# Designing a minibinder against Cys-tRNA(Pro)/Cys-tRNA(Cys) deacylase

The target is a bacterial Cys-tRNA(Pro)/Cys-tRNA(Cys) deacylase.

Target sequence: MPPKKTNAARLLDELGIGYELHEAPYDEADLSATAMARSLGVPVEEVFKTLVVRGDKTGVLEVCVPGAAELNLKELAAVSGNKHVEMVPLKEVQPLTGYIRGGCSPLAGKKHYPVFVDESAILHERIYVSAGHRGVQLRLAPDDLLRAVEGTYAAIARY

Starting binder sequence: MKTAKEELKEIMLEIHQMMRRNGIKPSLLLKNYRRMLEGEVDDPEKDMKKIKAEFEGASEKEKEKAAKKLERLAKAYEKFKEEEEQ

Nothing here comes from a binding experiment; every structure and outcome is predicted.

1. The first variant changes the binder from K to R at position 5, H to K at 16, K to N at 25 and L to H at 30. It is computed to be strongly unfavorable. In the starting binder, H16 rests against target L123, K25 forms a salt bridge with target E75, and L30 covers target E119, I122 and L123, while K5 has no steady partner. The variant cannot be placed reliably on the target, perhaps because it brings more polar side chains to a hydrophobic patch. The starting sequence remains the working design.

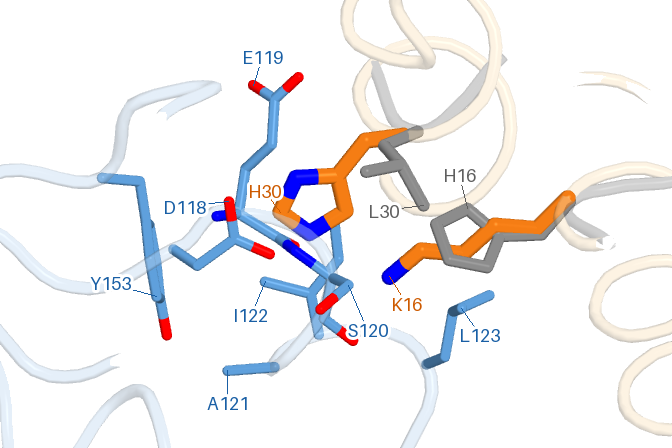
L to H at position 30 and H to K at 16, overlaid on the earlier pose, with old side chains in gray, new ones in orange and target residues including E119, I122 and L123 in blue. Dashes in these pictures mark polar contacts in a single prediction; a bond that most other predictions lack is treated as absent in the text.

2. Replacing L with K at position 13, R with K at 20, S with A at 27 and Y with L at 33 is computed to be unfavorable. The binder's L13 and Y33 both touch target L123, R20 meets target Y159, and S27 hydrogen bonds to target E119. No dependable pose emerges after the replacements. A charge beside L123 and the missing serine hydroxyl are both plausible costs.

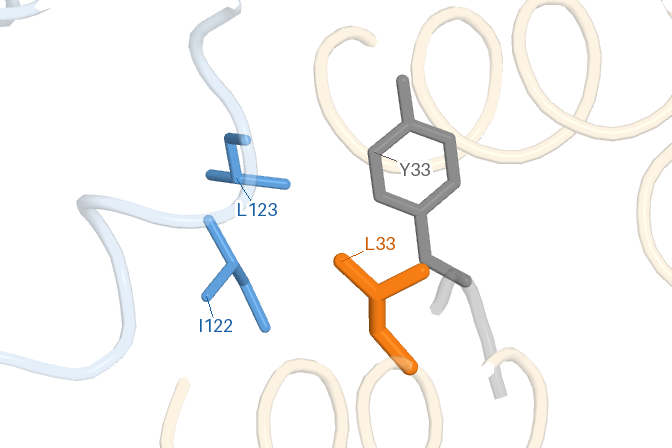
Y to L at binder position 33, with target I122 and L123.

3. K to A at position 9 comes with L to P at 30, and the pair is computed to be unfavorable. Binder K9 only grazes the target, whereas L30 lies against it from the second helix. The variant's placement is uncertain. Proline lacks the backbone NH that a helix uses for hydrogen bonding, so it may distort this part of the binding face.

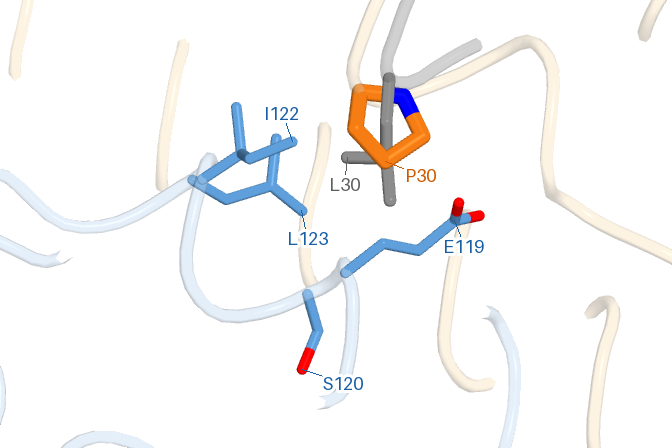
L to P at binder position 30, with target E119, S120, I122 and L123.

4. For L to G at position 13 and R to L at 34, the result is computed to be strongly unfavorable. Glycine removes the side chain that touches target L123 and tends to loosen a helix. Leucine might preserve binder R34's contact with target I122, but cannot make its salt bridge to target D143. With no trustworthy model of the new complex, either explanation remains open.

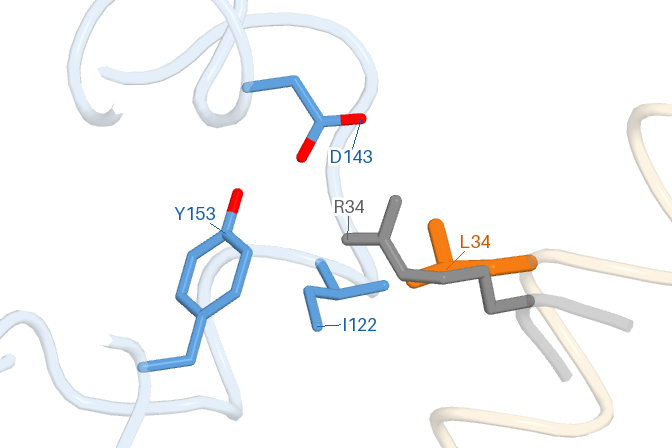
R to L at binder position 34, with target I122, D143 and Y153.

5. H to Y at position 16 and R to L at 20 are together computed to be favorable. Where histidine meets only target L123, binder Y16 also reaches target E45 and S120 and hydrogen bonds to Y159. Binder L20 keeps the contact with target Y159 and adds E45. The pose shifts, bringing binder K9, P26 and Y33 against target L123, Y159 and I122, respectively, while binder K25 loses its salt bridge and S27 its hydrogen bonding. Tyrosine's longer reach may help, though the replacements are not tested separately. This becomes the working design.

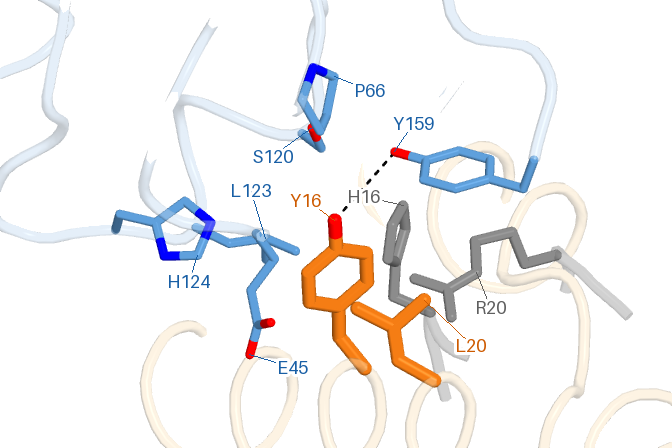
H to Y at binder position 16 and R to L at 20, with target E45, S120, L123 and Y159.

6. The next variant carries Q to I at position 17, L to R at 20, R to K at 21 and P to A at 26, a combination computed to be favorable. The pose moves again. Position 17 trades a hydrogen bond to target E45 for contact with target Y159, and position 21, previously free, joins it there, while A26 leaves that ring. The restored R20 touches target A155 and Y159, hydrogen bonds to the A157 backbone and forms salt bridges with E75 and D118. Binder K5 and K9 pair with target E125 and E46, and L13 reaches target E45, although Y16 loses its hydrogen bond to Y159. Enclosing the aromatic ring and matching nearby acids probably both contribute. All four replacements carry forward.

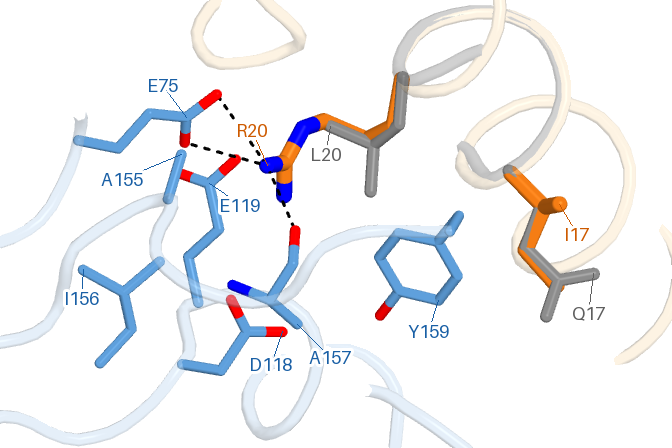
L to R at position 20 and Q to I at 17, with the old binder overlaid on the new pose beside target E75, D118, A157 and Y159.

7. With K to Q at position 9 and L to F at 28, the change is computed to be favorable. Binder Q9 gives up lysine's salt bridge to target E46, stays against L123, and both touches and hydrogen bonds to E125. Binder S27 regains a hydrogen bond to target E119, and Y33 exchanges a hydrogen bond to the target's L123 backbone for contact with I122. Binder Y16 and R20 slip off target L123 and A155. Position 28 has no lasting contact before or after, which points toward Q9, but an indirect effect of F28 is possible. The working design takes both.

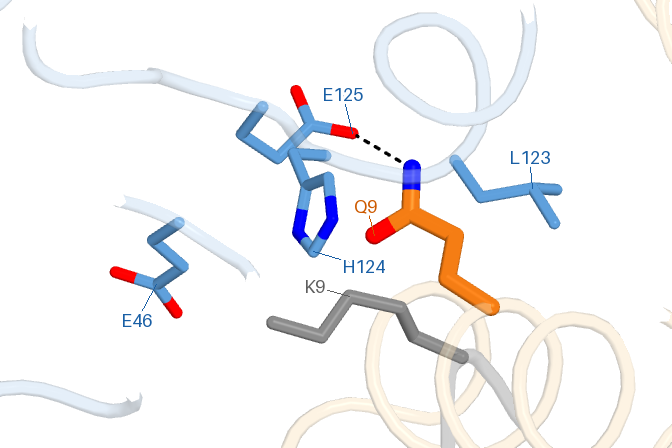
K to Q at binder position 9, with target E46, L123 and E125.

8. K to E at position 21 plus Y to L at 33 is computed to be strongly unfavorable. Binder E21 still touches target Y159, but L33 loses target I122 and only brushes L123. Binder M12 also leaves L123, and Q9 lets go of target E125. Leucine may be too short to fill in for the ring, and the added negative charge may suit this acidic surface poorly.

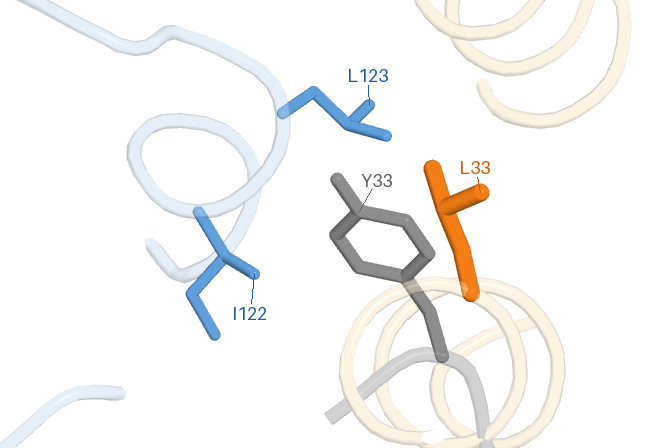
Y to L at binder position 33, beside target I122 and L123.

9. This variant combines K to R at position 5, L to F at 13, Y to I at 16 and R to S at 20. The effect is computed to be strongly unfavorable. Binder R5 preserves the salt bridge to target E125, and F13 adds contact with target Y159. However, I16 touches only target L123, where tyrosine spans E119, S120 and Y159. Binder S20 hydrogen bonds to the target backbone at Y159 instead of A157, and Q9 loses target E125. The smaller side chains at 16 and 20 may surrender more than the others gain.

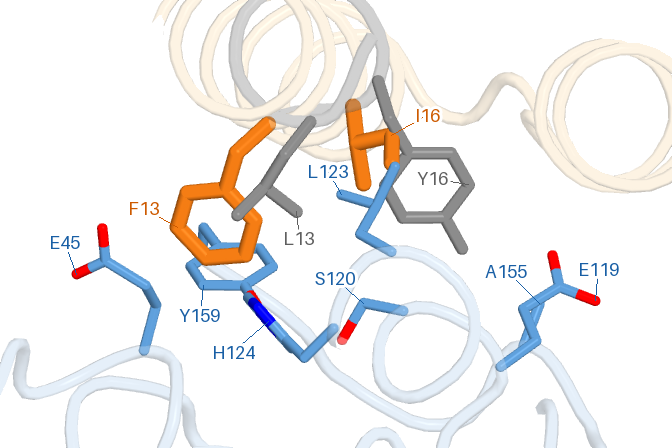
L to F at binder position 13 and Y to I at 16, with target E45, E119, L123 and Y159.

10. M to F at position 12, Y to Q at 16, I to V at 17 and R to W at 34 make a variant computed to be strongly unfavorable. The outgoing residues engage target L123, E119, Y159 and D143, among others, so much of the interface changes at once. No reliable pose shows what their successors do, although tryptophan cannot supply arginine's salt bridge.

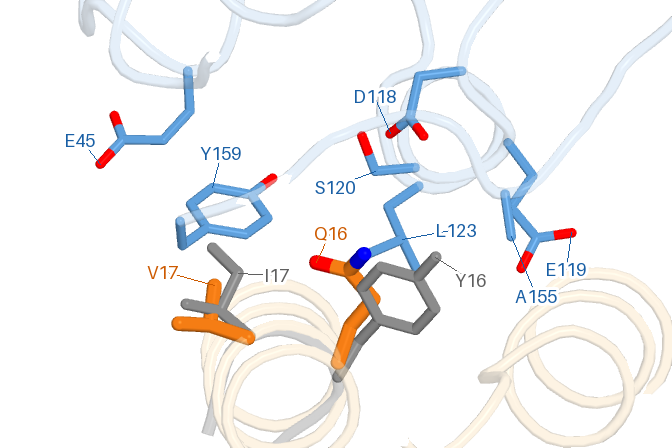
Y to Q at binder position 16 and I to V at 17, with target E119, S120, L123 and Y159.

11. Changing L to D at position 13 and L to M at 30 is computed to be unfavorable by a wide margin. Binder M30 retains target E119 and L123 and adds I122. Binder D13 still touches target L123 but loses E45, and Q9 comes away from target L123 and E125. Aspartate is the likelier culprit, since it puts a negative charge between a hydrophobic side chain and another acid.

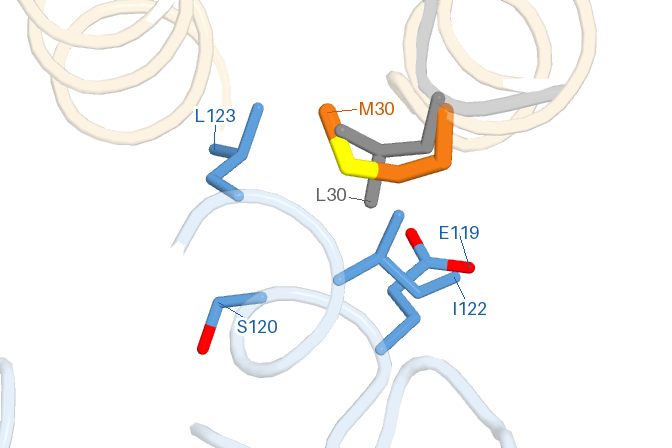
L to M at binder position 30, with target E119, I122 and L123.

12. Next come M to V at position 12, L to E at 13, I to M at 17 and R to Q at 34, jointly computed to be unfavorable. Binder V12 and M17 keep their predecessors' partners, target L123 and Y159. Binder E13 sits close to target E45, where repulsion is expected, and Q34 keeps target I122 without the D143 salt bridge. Binder Q9 again loses target E125. The charge changes offer the simplest explanation.

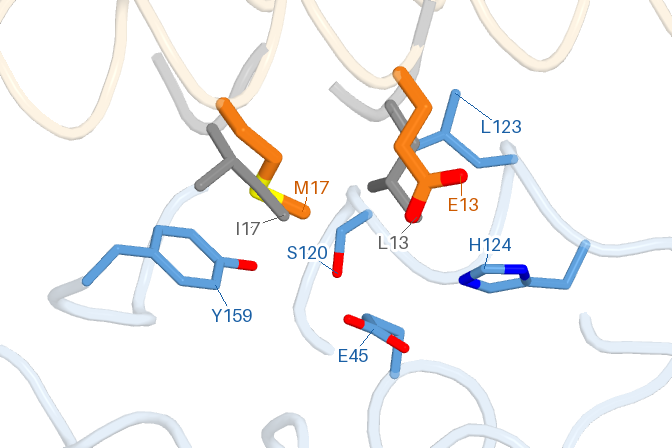
L to E at binder position 13 and I to M at 17, with target E45, L123 and Y159.

13. R to E at position 20 with S to D at 27 is computed to be roughly neutral. Binder E20 stays against target Y159 but loses the hydrogen bond to A157, while D27 drops the one to target E119 and only skims A155. Binder Y16 also loses target E119 and Y159. New contacts from binder E6, Q9 and L30 to target E125, H124 and S120 may compensate, but the contacts do not really explain this tolerance. The working design is unchanged.

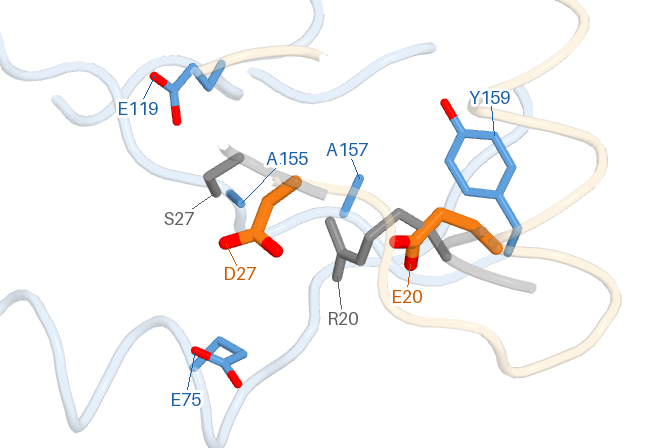
R to E at binder position 20 and S to D at 27, with target E119, A155, A157 and Y159.

14. A variant with K to F at position 5, L to D at 13, S to T at 27 and L to I at 30 is computed to be strongly unfavorable. On the binder's second helix, T27 and I30 preserve and extend the old contacts. The trouble seems to lie on the first, where F5 loses the salt bridge to target E125 and D13, despite a hydrogen bond to target H124, lies near the like charge of E45. Binder Q9 and M12 also lose target E125 and L123, respectively.

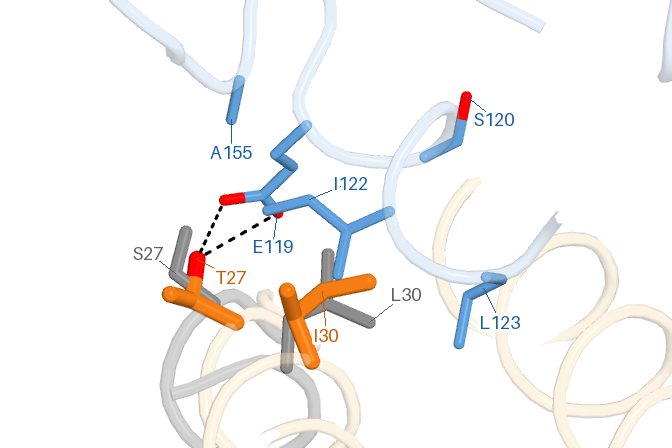
L to I at binder position 30 and S to T at 27, with target E119, I122 and L123.

15. For Y to H at position 16 and R to H at 34, the outcome is computed to be strongly unfavorable. Binder H16 keeps the hydrogen bond to target E119 but touches L123 in place of Y159. Binder H34 holds target I122 without pairing with D143, and S27 loses its hydrogen bond. Shorter than either residue and mostly uncharged, histidine probably lacks the reach or charge these sites favor.

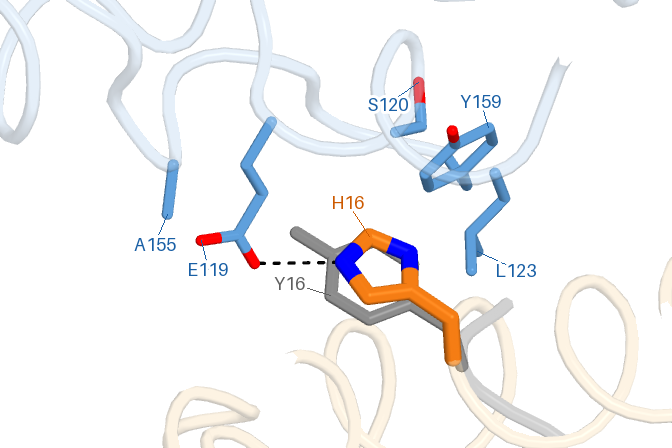
Y to H at binder position 16, with target E119, S120, L123 and Y159.

16. I to E at position 17 and Y to F at 33 are computed to be strongly unfavorable as a pair. Binder E17 still meets target Y159, but puts a charge where a hydrocarbon was. Binder F33 keeps target L123 and loses I122, which L30 picks up, while Q9 moves its hydrogen bonding from target E125 to H124 and the L123 backbone. The new acid, the missing hydroxyl or both could be responsible.

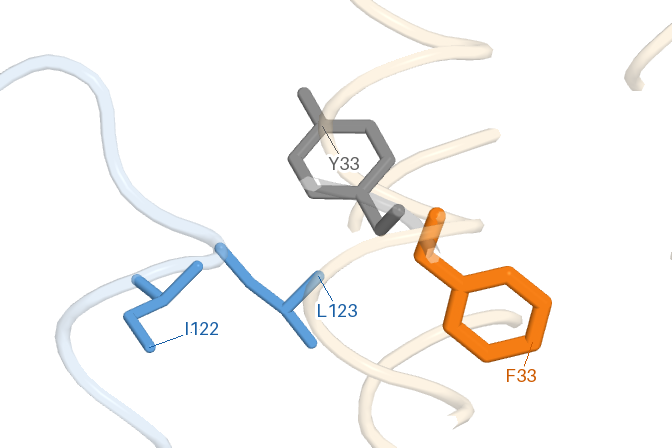
Y to F at binder position 33, with target I122 and L123.

The best design overall is variant 7, computed to be far more favorable than the start, with a confidently predicted interface. It differs from the starting binder by Q9, Y16, I17, K21, A26 and F28.

Final binder sequence: MKTAKEELQEIMLEIYIMMRKNGIKASFLLKNYRRMLEGEVDDPEKDMKKIKAEFEGASEKEKEKAAKKLERLAKAYEKFKEEEEQ

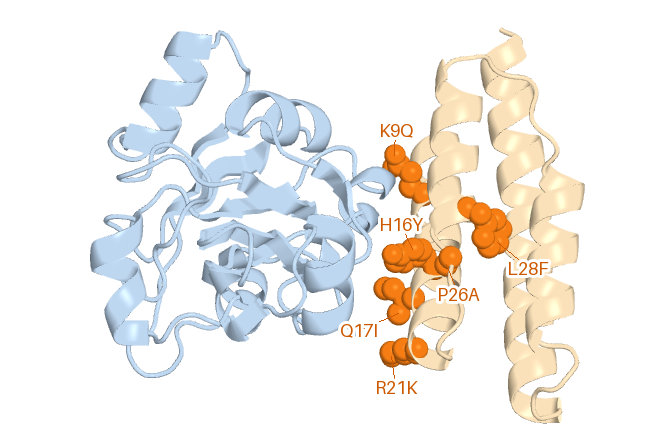
The final complex, with the target in pale blue, the binder in pale orange and side chains that differ from the start as orange spheres.

Against this target, the predictions favor two helices that cover the hydrophobic I122 and L123 and the ring of Y159. Binder M12, L13, L30 and Y33 surround target L123, with leucine preferred at 13 and 30 and tyrosine at 33. Target Y159 is met by a tyrosine at binder position 16, a hydrophobic isoleucine at 17 and the long side chains of R20 and K21.

Around those patches, the predictions favor partners for the target's acids: a positive charge at binder position 5 and a glutamine at 9 for E125, a small hydroxyl side chain at 27 for E119, and an arginine at 34 for D143. They disfavor charge or glycine at 13, proline at 30, smaller side chains at 16 or 33, and acids at 17 or 21, although acids at 20 and 27 are tolerated together. Every variant changes several residues, so each of these preferences is an inference from combinations.